Designing a minibinder against an Acinetobacter PIN domain

The target is a PIN domain nuclease from Acinetobacter, part of a toxin-antitoxin system.

Target sequence: MRILIDTHILLWALHAPEKLSEKQIHALENSANQIFVSSISIAELMIKCSIGKLQIDGNLLDFVQQLGFEYLDYNAQSAMGLKDLPFIHRDPFDRMLITQANYHHCILMSNDEVIQRYDCKVF

Starting sequence of the 86-residue binder: SINEPLARKRRLRARTVAELARARVEGRSAEEVYRALGTTPEEVGLADSEFELADRMYETMRRRIAAGEGDLEANVRYLYRKYRVN

Modelled complex:
Amino acid sequence: MRILIDTHILLWALHAPEKLSEKQIHALENSANQIFVSSISIAELMIKCSIGKLQIDGNLLDFVQQLGFEYLDYNAQSAMGLKDLPFIHRDPFDRMLITQANYHHCILMSNDEVIQRYDCKVF
Amino acid sequence: SINEPLARKRRLRARTVAELARARVEGRSAEEVYRALGTTPEEVGLADSEFELADRMYETMRRRIAAGEGDLEANVRYLYRKYRVN
């Protein structure tokens, strides 16, 4: 499977694995699955660090690499998808992740039930 | 701190898959692979999709070697890099 994880799933994979479901853990451990981390999630986390709402000790990019996850840059083609995406969410990061997952043919892993209302493959 | 159990487990599974594919090309047994990795089939617990990946890696190496596209070691390095095996 090609899986794009959201920002919360990334944080939990790094720091709070007890918050992941058994099914999510098994999918993240399975080496035949490609696990993608969006530059949008990196940006969201760095913004939270910059305003004092989050502290990450160490290099986030090194941690992602050590988990064996792959980066996906948010490209212009993914961004074009925002135009026709229904405005169900208020959170722009989540809407961008949905467009990225659709463009790259990824299954989006998230615990946010609102995402299921979009035309998006959800894990 | 990083989730070391998750990172270690994913890495061991990726290495096991790649080494199983390599062993088939070399004519070595799966038992030899698990012994060399210091684990057991039960402990690793590869999924069906991971065995399928090992089969694809084996077929890729076999075809490339037969076509003169590198020897075993070159193809092992290529697949280890492609699948991020450490």

The site spans the target's helical residues around Leu14, Leu28, Glu29, Gln66 and Leu67, and the loop from Asn30 to Asn33. Every structure and every shift in binding here comes from computation, not experiment. Each variant is built on and compared with the current lead, initially the starting design. All changes are to the binder.

1. Q: State whether Glu50His is favourable or unfavourable for binding. A: Strongly unfavourable, by prediction. Glu50, in the binder's third helix, rests against target Asn30 and hydrogen-bonds to Ser31, including its backbone. With histidine, no reliable complex emerges, perhaps because the ring cannot reproduce the carboxylate's bonds.

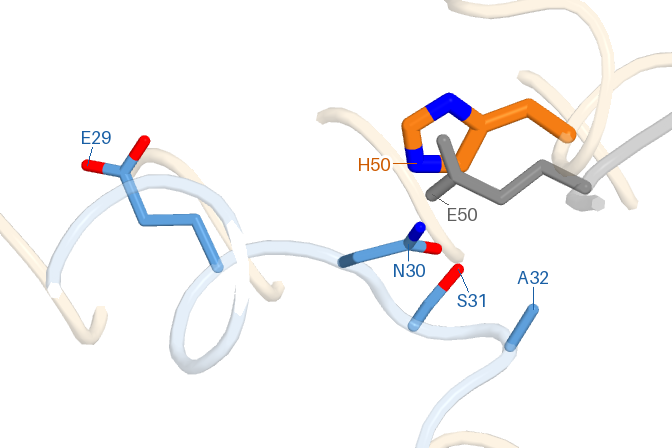
Glu50His near target Asn30 and Ser31, with the old side chain gray, the new one orange and target residues blue. In every panel, a dashed line is a polar contact in that particular model; the description keeps to bonds found in a majority of the models.

2. Q: Do Ile2Val, Asn3Asp, Lys9Tyr and Ser49Phe together make the association less stable? A: Yes, far less in the prediction. Binder Ile2 lies against target Phe63 and Gln66, Asn3 bonds to the backbone of Ala13 and Leu14, Lys9 forms a salt bridge with Glu29, and Ser49 bonds to Asn30. The variant has no trustworthy placement, and no single change can be blamed.

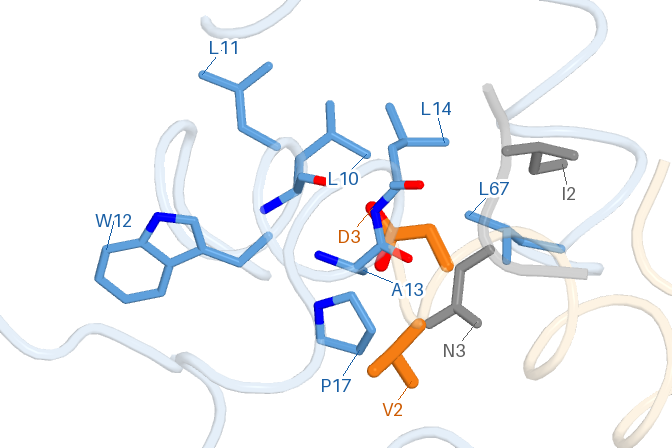
Asn3Asp and Ile2Val, laid onto the earlier design's pose, near target Ala13, Leu14 and Leu67.

3. Q: Could Arg13Glu weaken the interaction with the target? A: Yes, it is predicted to. Arg13, in the binder's first helix, leans on target Glu29 and bonds to its backbone. Glutamate keeps the packing but loses the bond and brings like charges together, a probable source of repulsion.

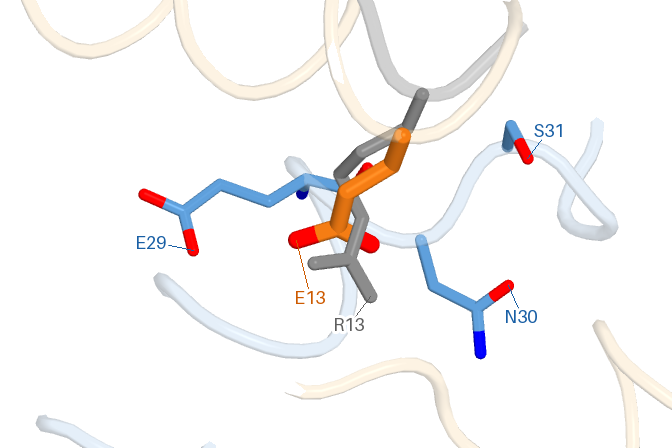
Arg13Glu beside target Glu29, Asn30 and Ser31.

4. Q: State whether Ile2Leu, Leu12Glu, Ala47Tyr and Phe51Tyr are jointly favourable or unfavourable. A: Favourable for predicted binding, and all four enter the current lead. In the binder's opening loop, Leu2 adds target Leu67 to the contacts with Phe63 and Gln66. In another loop, where Ala47 only grazes Asn30, Tyr47 lies against His26 and Asn30 and hydrogen-bonds to Glu29. Binder positions 12 and 51 make no steady contact. Binder Arg13 trades its backbone bond for a salt bridge with Glu29, while Arg84 loses its bridge to target Glu70. The added packing plausibly helps, though no change is isolated.

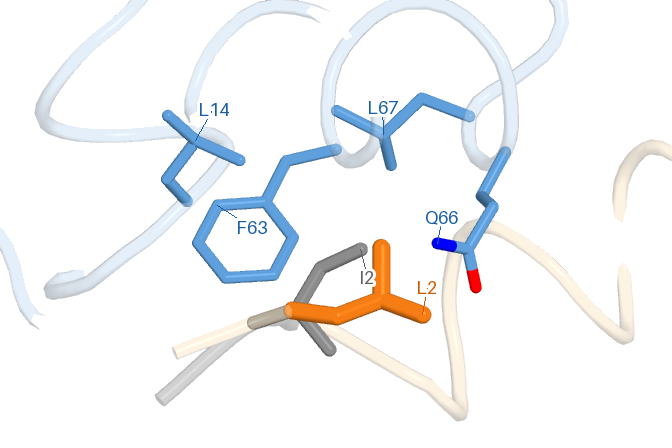
Ile2Leu among target Leu14, Phe63, Gln66 and Leu67.

5. Q: Do Ser1Asn, Leu2Gly, Leu6Met and Arg11Tyr make the association less stable? A: Yes, modelled stability falls. Binder position 1 loses its bond to target His15, and Gly2 gives up leucine's packing. Met6 keeps target Leu28 and Leu67 but not Glu29, and Tyr11 loses a faint contact with Gln66. Reduced hydrophobic coverage may be part of the cost.

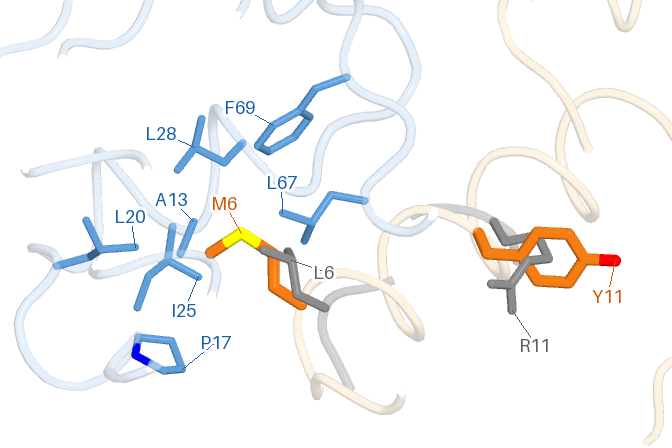
Leu6Met and Arg11Tyr near target Ala13, Leu28 and Leu67.

6. Q: Could Asn3Gln, Arg10Gln, Ala14Ile and Glu50Trp weaken the interaction? A: Yes, severely, by prediction. Arg10, in the binder's first helix, bonds to the target backbone at Leu28, Asn30 and Asn33. It is replaced along with Glu50, which holds Ser31, Asn3, which holds Ala13, and Ala14, which only brushes Ser31. No credible complex remains to apportion the loss.

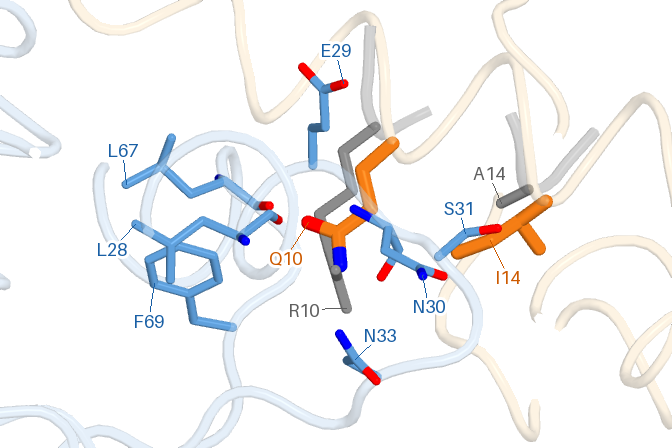
Arg10Gln and Ala14Ile, laid onto the earlier design's pose, near target Leu28, Asn30, Ser31 and Asn33.

7. Q: State whether Lys9Arg is favourable or unfavourable for binding. A: Neither; the prediction looks neutral, and Lys9 stays. This first-helix lysine rests on target Glu29, which arginine scarcely reaches, and some contacts of binder Leu2 and Asn3 also lapse. Keeping a positive charge near Glu29 may be enough.

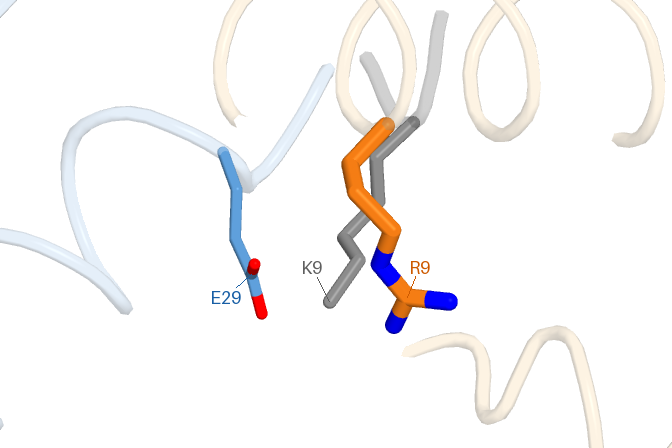
Lys9Arg beside target Glu29.

8. Q: Does Glu4Asn make the association less stable? A: No, it is predicted to become more stable, and Asn4 joins the current lead. Glu4, in the binder's opening loop, has no lasting contact, whereas Asn4 bonds to the target backbone at Ala13 and Leu14. An amide can donate hydrogen bonds to carbonyls, as a carboxylate cannot, which may explain the gain. Binder Asn3 lets go of those same residues, and Arg84 regains its salt bridge with target Glu70.

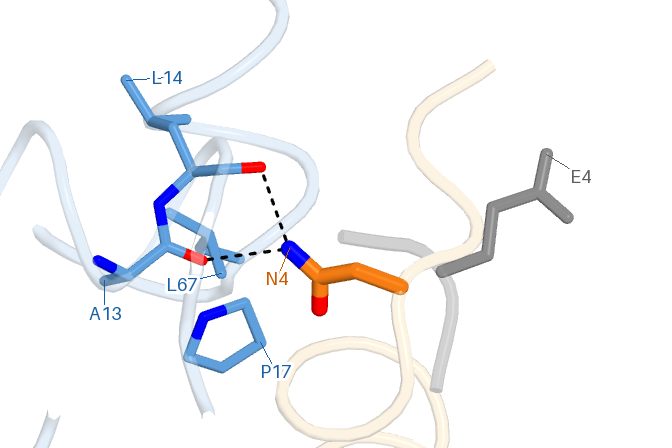
Glu4Asn near target Ala13, Leu14 and Pro17.

9. Q: Could Arg10Pro weaken the interaction? A: Yes, a large loss is predicted. Binder Arg10 bonds to the target backbone at Leu28, Asn30, Asn33 and Leu67, and lies against Glu29 and Phe69. Proline merely grazes Leu67, and neighbouring Ala7, Lys9 and Arg11 lose contacts too. Proline donates no hydrogen bonds and may also distort the helix.

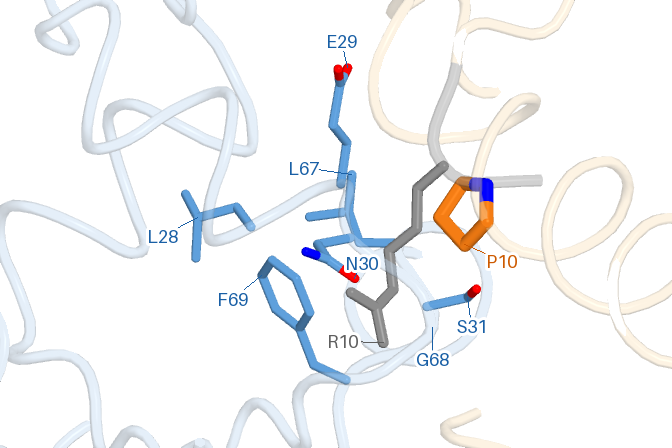
Arg10Pro near target Leu28, Asn30, Leu67 and Phe69.

10. Q: State whether Ser1Asn, Arg11Gln, Arg13Ile and Tyr47Trp are jointly favourable or unfavourable. A: Strongly unfavourable in the model. Binder position 1 stays marginal, Gln11 loses the backbone bond to target Gln66, and Ile13 touches Glu29 without a salt bridge. Trp47 keeps only His26, and binder Glu50 drops a bond to Ser31. The polar losses probably add up.

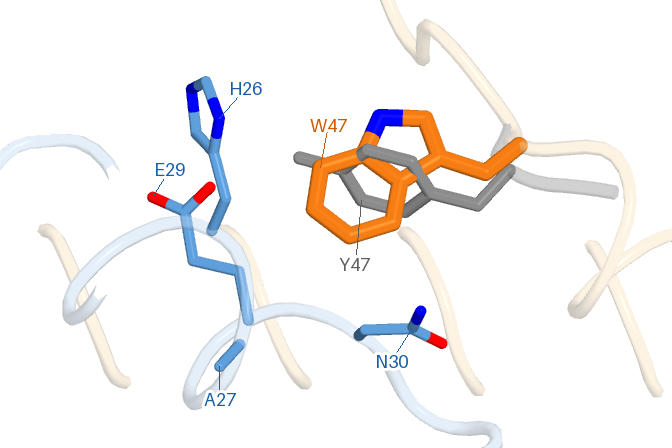
Tyr47Trp near target His26, Glu29 and Asn30.

11. Q: Do Leu2Ile, Val17Leu, Tyr47Ala and Arg84Gly make the association less stable? A: Yes, much less, by prediction. Binder Ile2 keeps a backbone bond to target Gln66 but loses the packing, Ala47 only brushes Asn30, and Gly84 abandons Glu70. Position 17 stays barely in reach of Ser31. Binder Arg13 also loses its salt bridge. The result fits useful roles for Leu2 and Tyr47 without separating them.

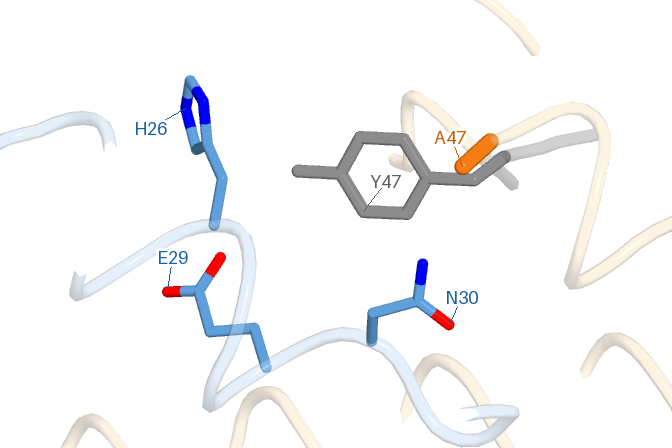
Tyr47Ala near target His26, Glu29 and Asn30.

12. Q: Could Glu50Tyr weaken the interaction? A: Yes, drastically in the prediction, with no dependable complex. Tyrosine can hydrogen-bond, but its bulky, neutral side chain probably cannot meet target Ser31 as glutamate does.

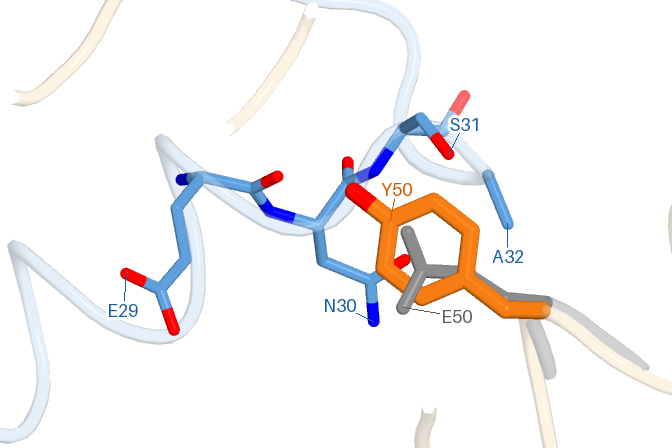
Glu50Tyr, laid onto the earlier design's pose, near target Asn30, Ser31 and Ala32.

13. Q: State whether Ala18Val is favourable or unfavourable for binding. A: Favourable, by prediction, so Val18 enters the current lead. Neither side chain at this first-helix position steadily touches the target. Binder Arg10 even loses target Phe69, and Arg84 loses Glu70, so the contacts do not explain the gain.

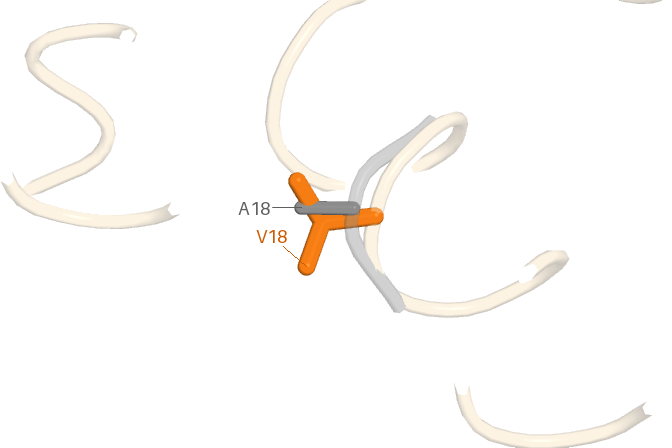
Ala18Val, with no target residue close enough to draw.

14. Q: Does Lys9Phe make the association less stable? A: Yes, computed stability drops. Both side chains rest on target Glu29. Since arginine is tolerated here, the missing positive charge is a reasonable suspect.

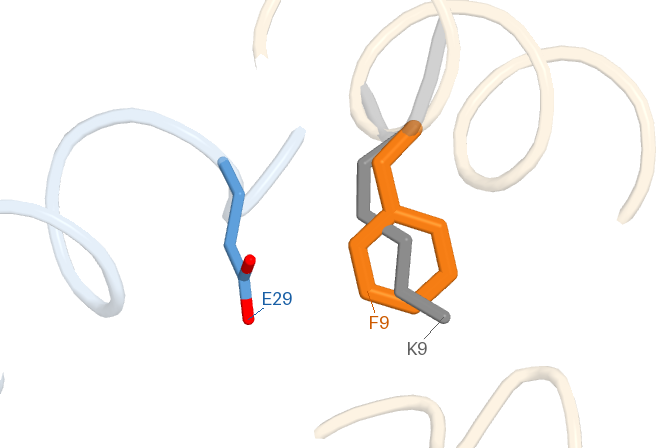
Lys9Phe beside target Glu29.

15. Q: Could Asn4His, Leu6Ile, Glu50His and Arg84Lys weaken the interaction? A: Yes, the predicted loss is large, and the binder finds no convincing position. In the current lead, Asn4 bonds to target Ala13 and Leu14, Leu6 covers Ala13, Leu28, Glu29 and Leu67, and Arg84 touches Gly68. Glu50His has a similar effect alone, so this says little about the others.

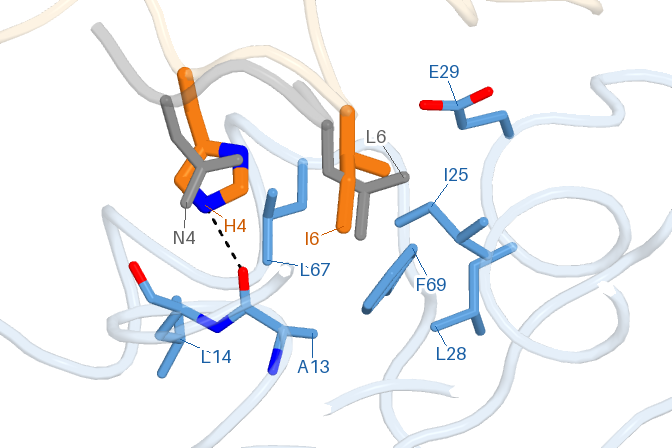
Leu6Ile and Asn4His near target Ala13, Leu14, Leu28 and Leu67.

16. Q: State whether Leu2His, Arg10His, Arg11Gln and Glu50Leu are jointly favourable or unfavourable. A: Strongly unfavourable by prediction, with no reliable placement. The changes replace binder Leu2 on the target's hydrophobic patch, both arginines that bond to its backbone, and Glu50 at Ser31. Their shares cannot be separated.

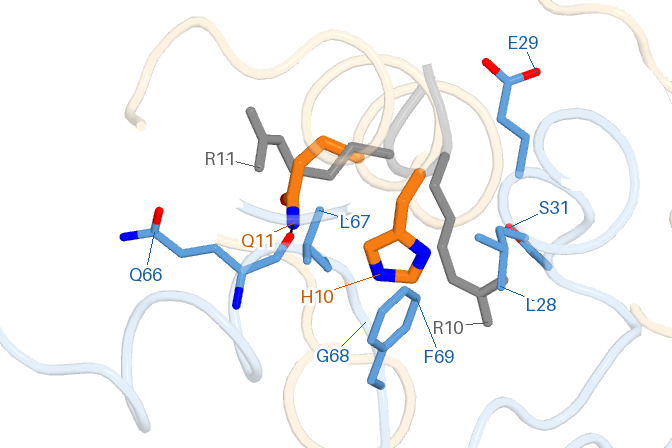
Arg10His and Arg11Gln near target Leu28, Gln66 and Leu67.

17. Q: Does Glu50Thr make the association less stable? A: Yes, far less in the model. Binder Thr50 hardly reaches target Asn30 and makes no bond to Ser31. The backbones of binder Arg10 and Ala14 bond to Ser31 instead, and Tyr47 stops packing against Glu29. With a small replacement also costly, glutamate's reach and carboxylate appear to be what matter.

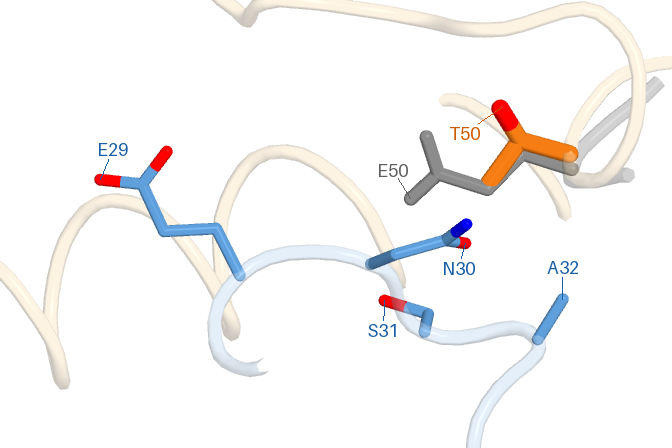
Glu50Thr near target Asn30, Ser31 and Ala32.

The best design overall is variant 13, carrying Ile2Leu, Glu4Asn, Leu12Glu, Ala18Val, Ala47Tyr and Phe51Tyr. It is predicted to bind far better than the start, with a confidently modelled interface.

Final sequence: SLNNPLARKRRERARTVVELARARVEGRSAEEVYRALGTTPEEVGLYDSEYELADRMYETMRRRIAAGEGDLEANVRYLYRKYRVN

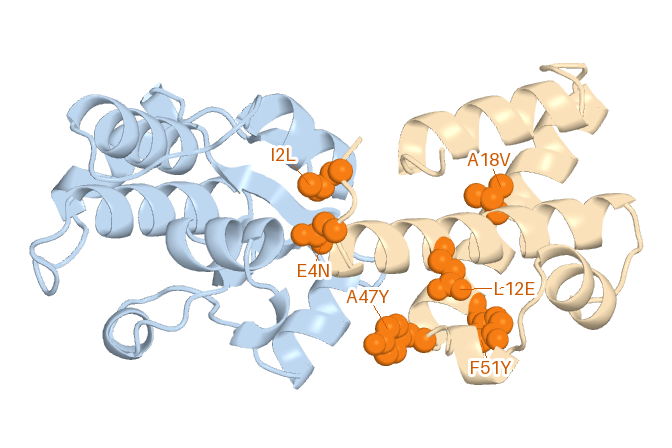
The final complex, with the target pale blue, the binder pale orange and side chains that differ from the start as orange spheres.

The predictions favour a binder that hydrogen-bonds to the target's backbone. The clearest cases are Glu50 at target Ser31 and Arg10 at Leu28, Asn30 and Asn33, supported by the Asn4 amide at Ala13 and Leu14. Target Glu29 suits positive side chains at binder positions 9 and 13. Evidence from combined changes also favours Tyr47 across His26, Glu29 and Asn30, and leucines at 2 and 6 over the patch formed by Leu28, Phe63 and Leu67. Val18 is favoured for reasons unknown. The predictions discourage replacing Glu50, and placing proline at 10, a negative charge at 13 or phenylalanine at 9.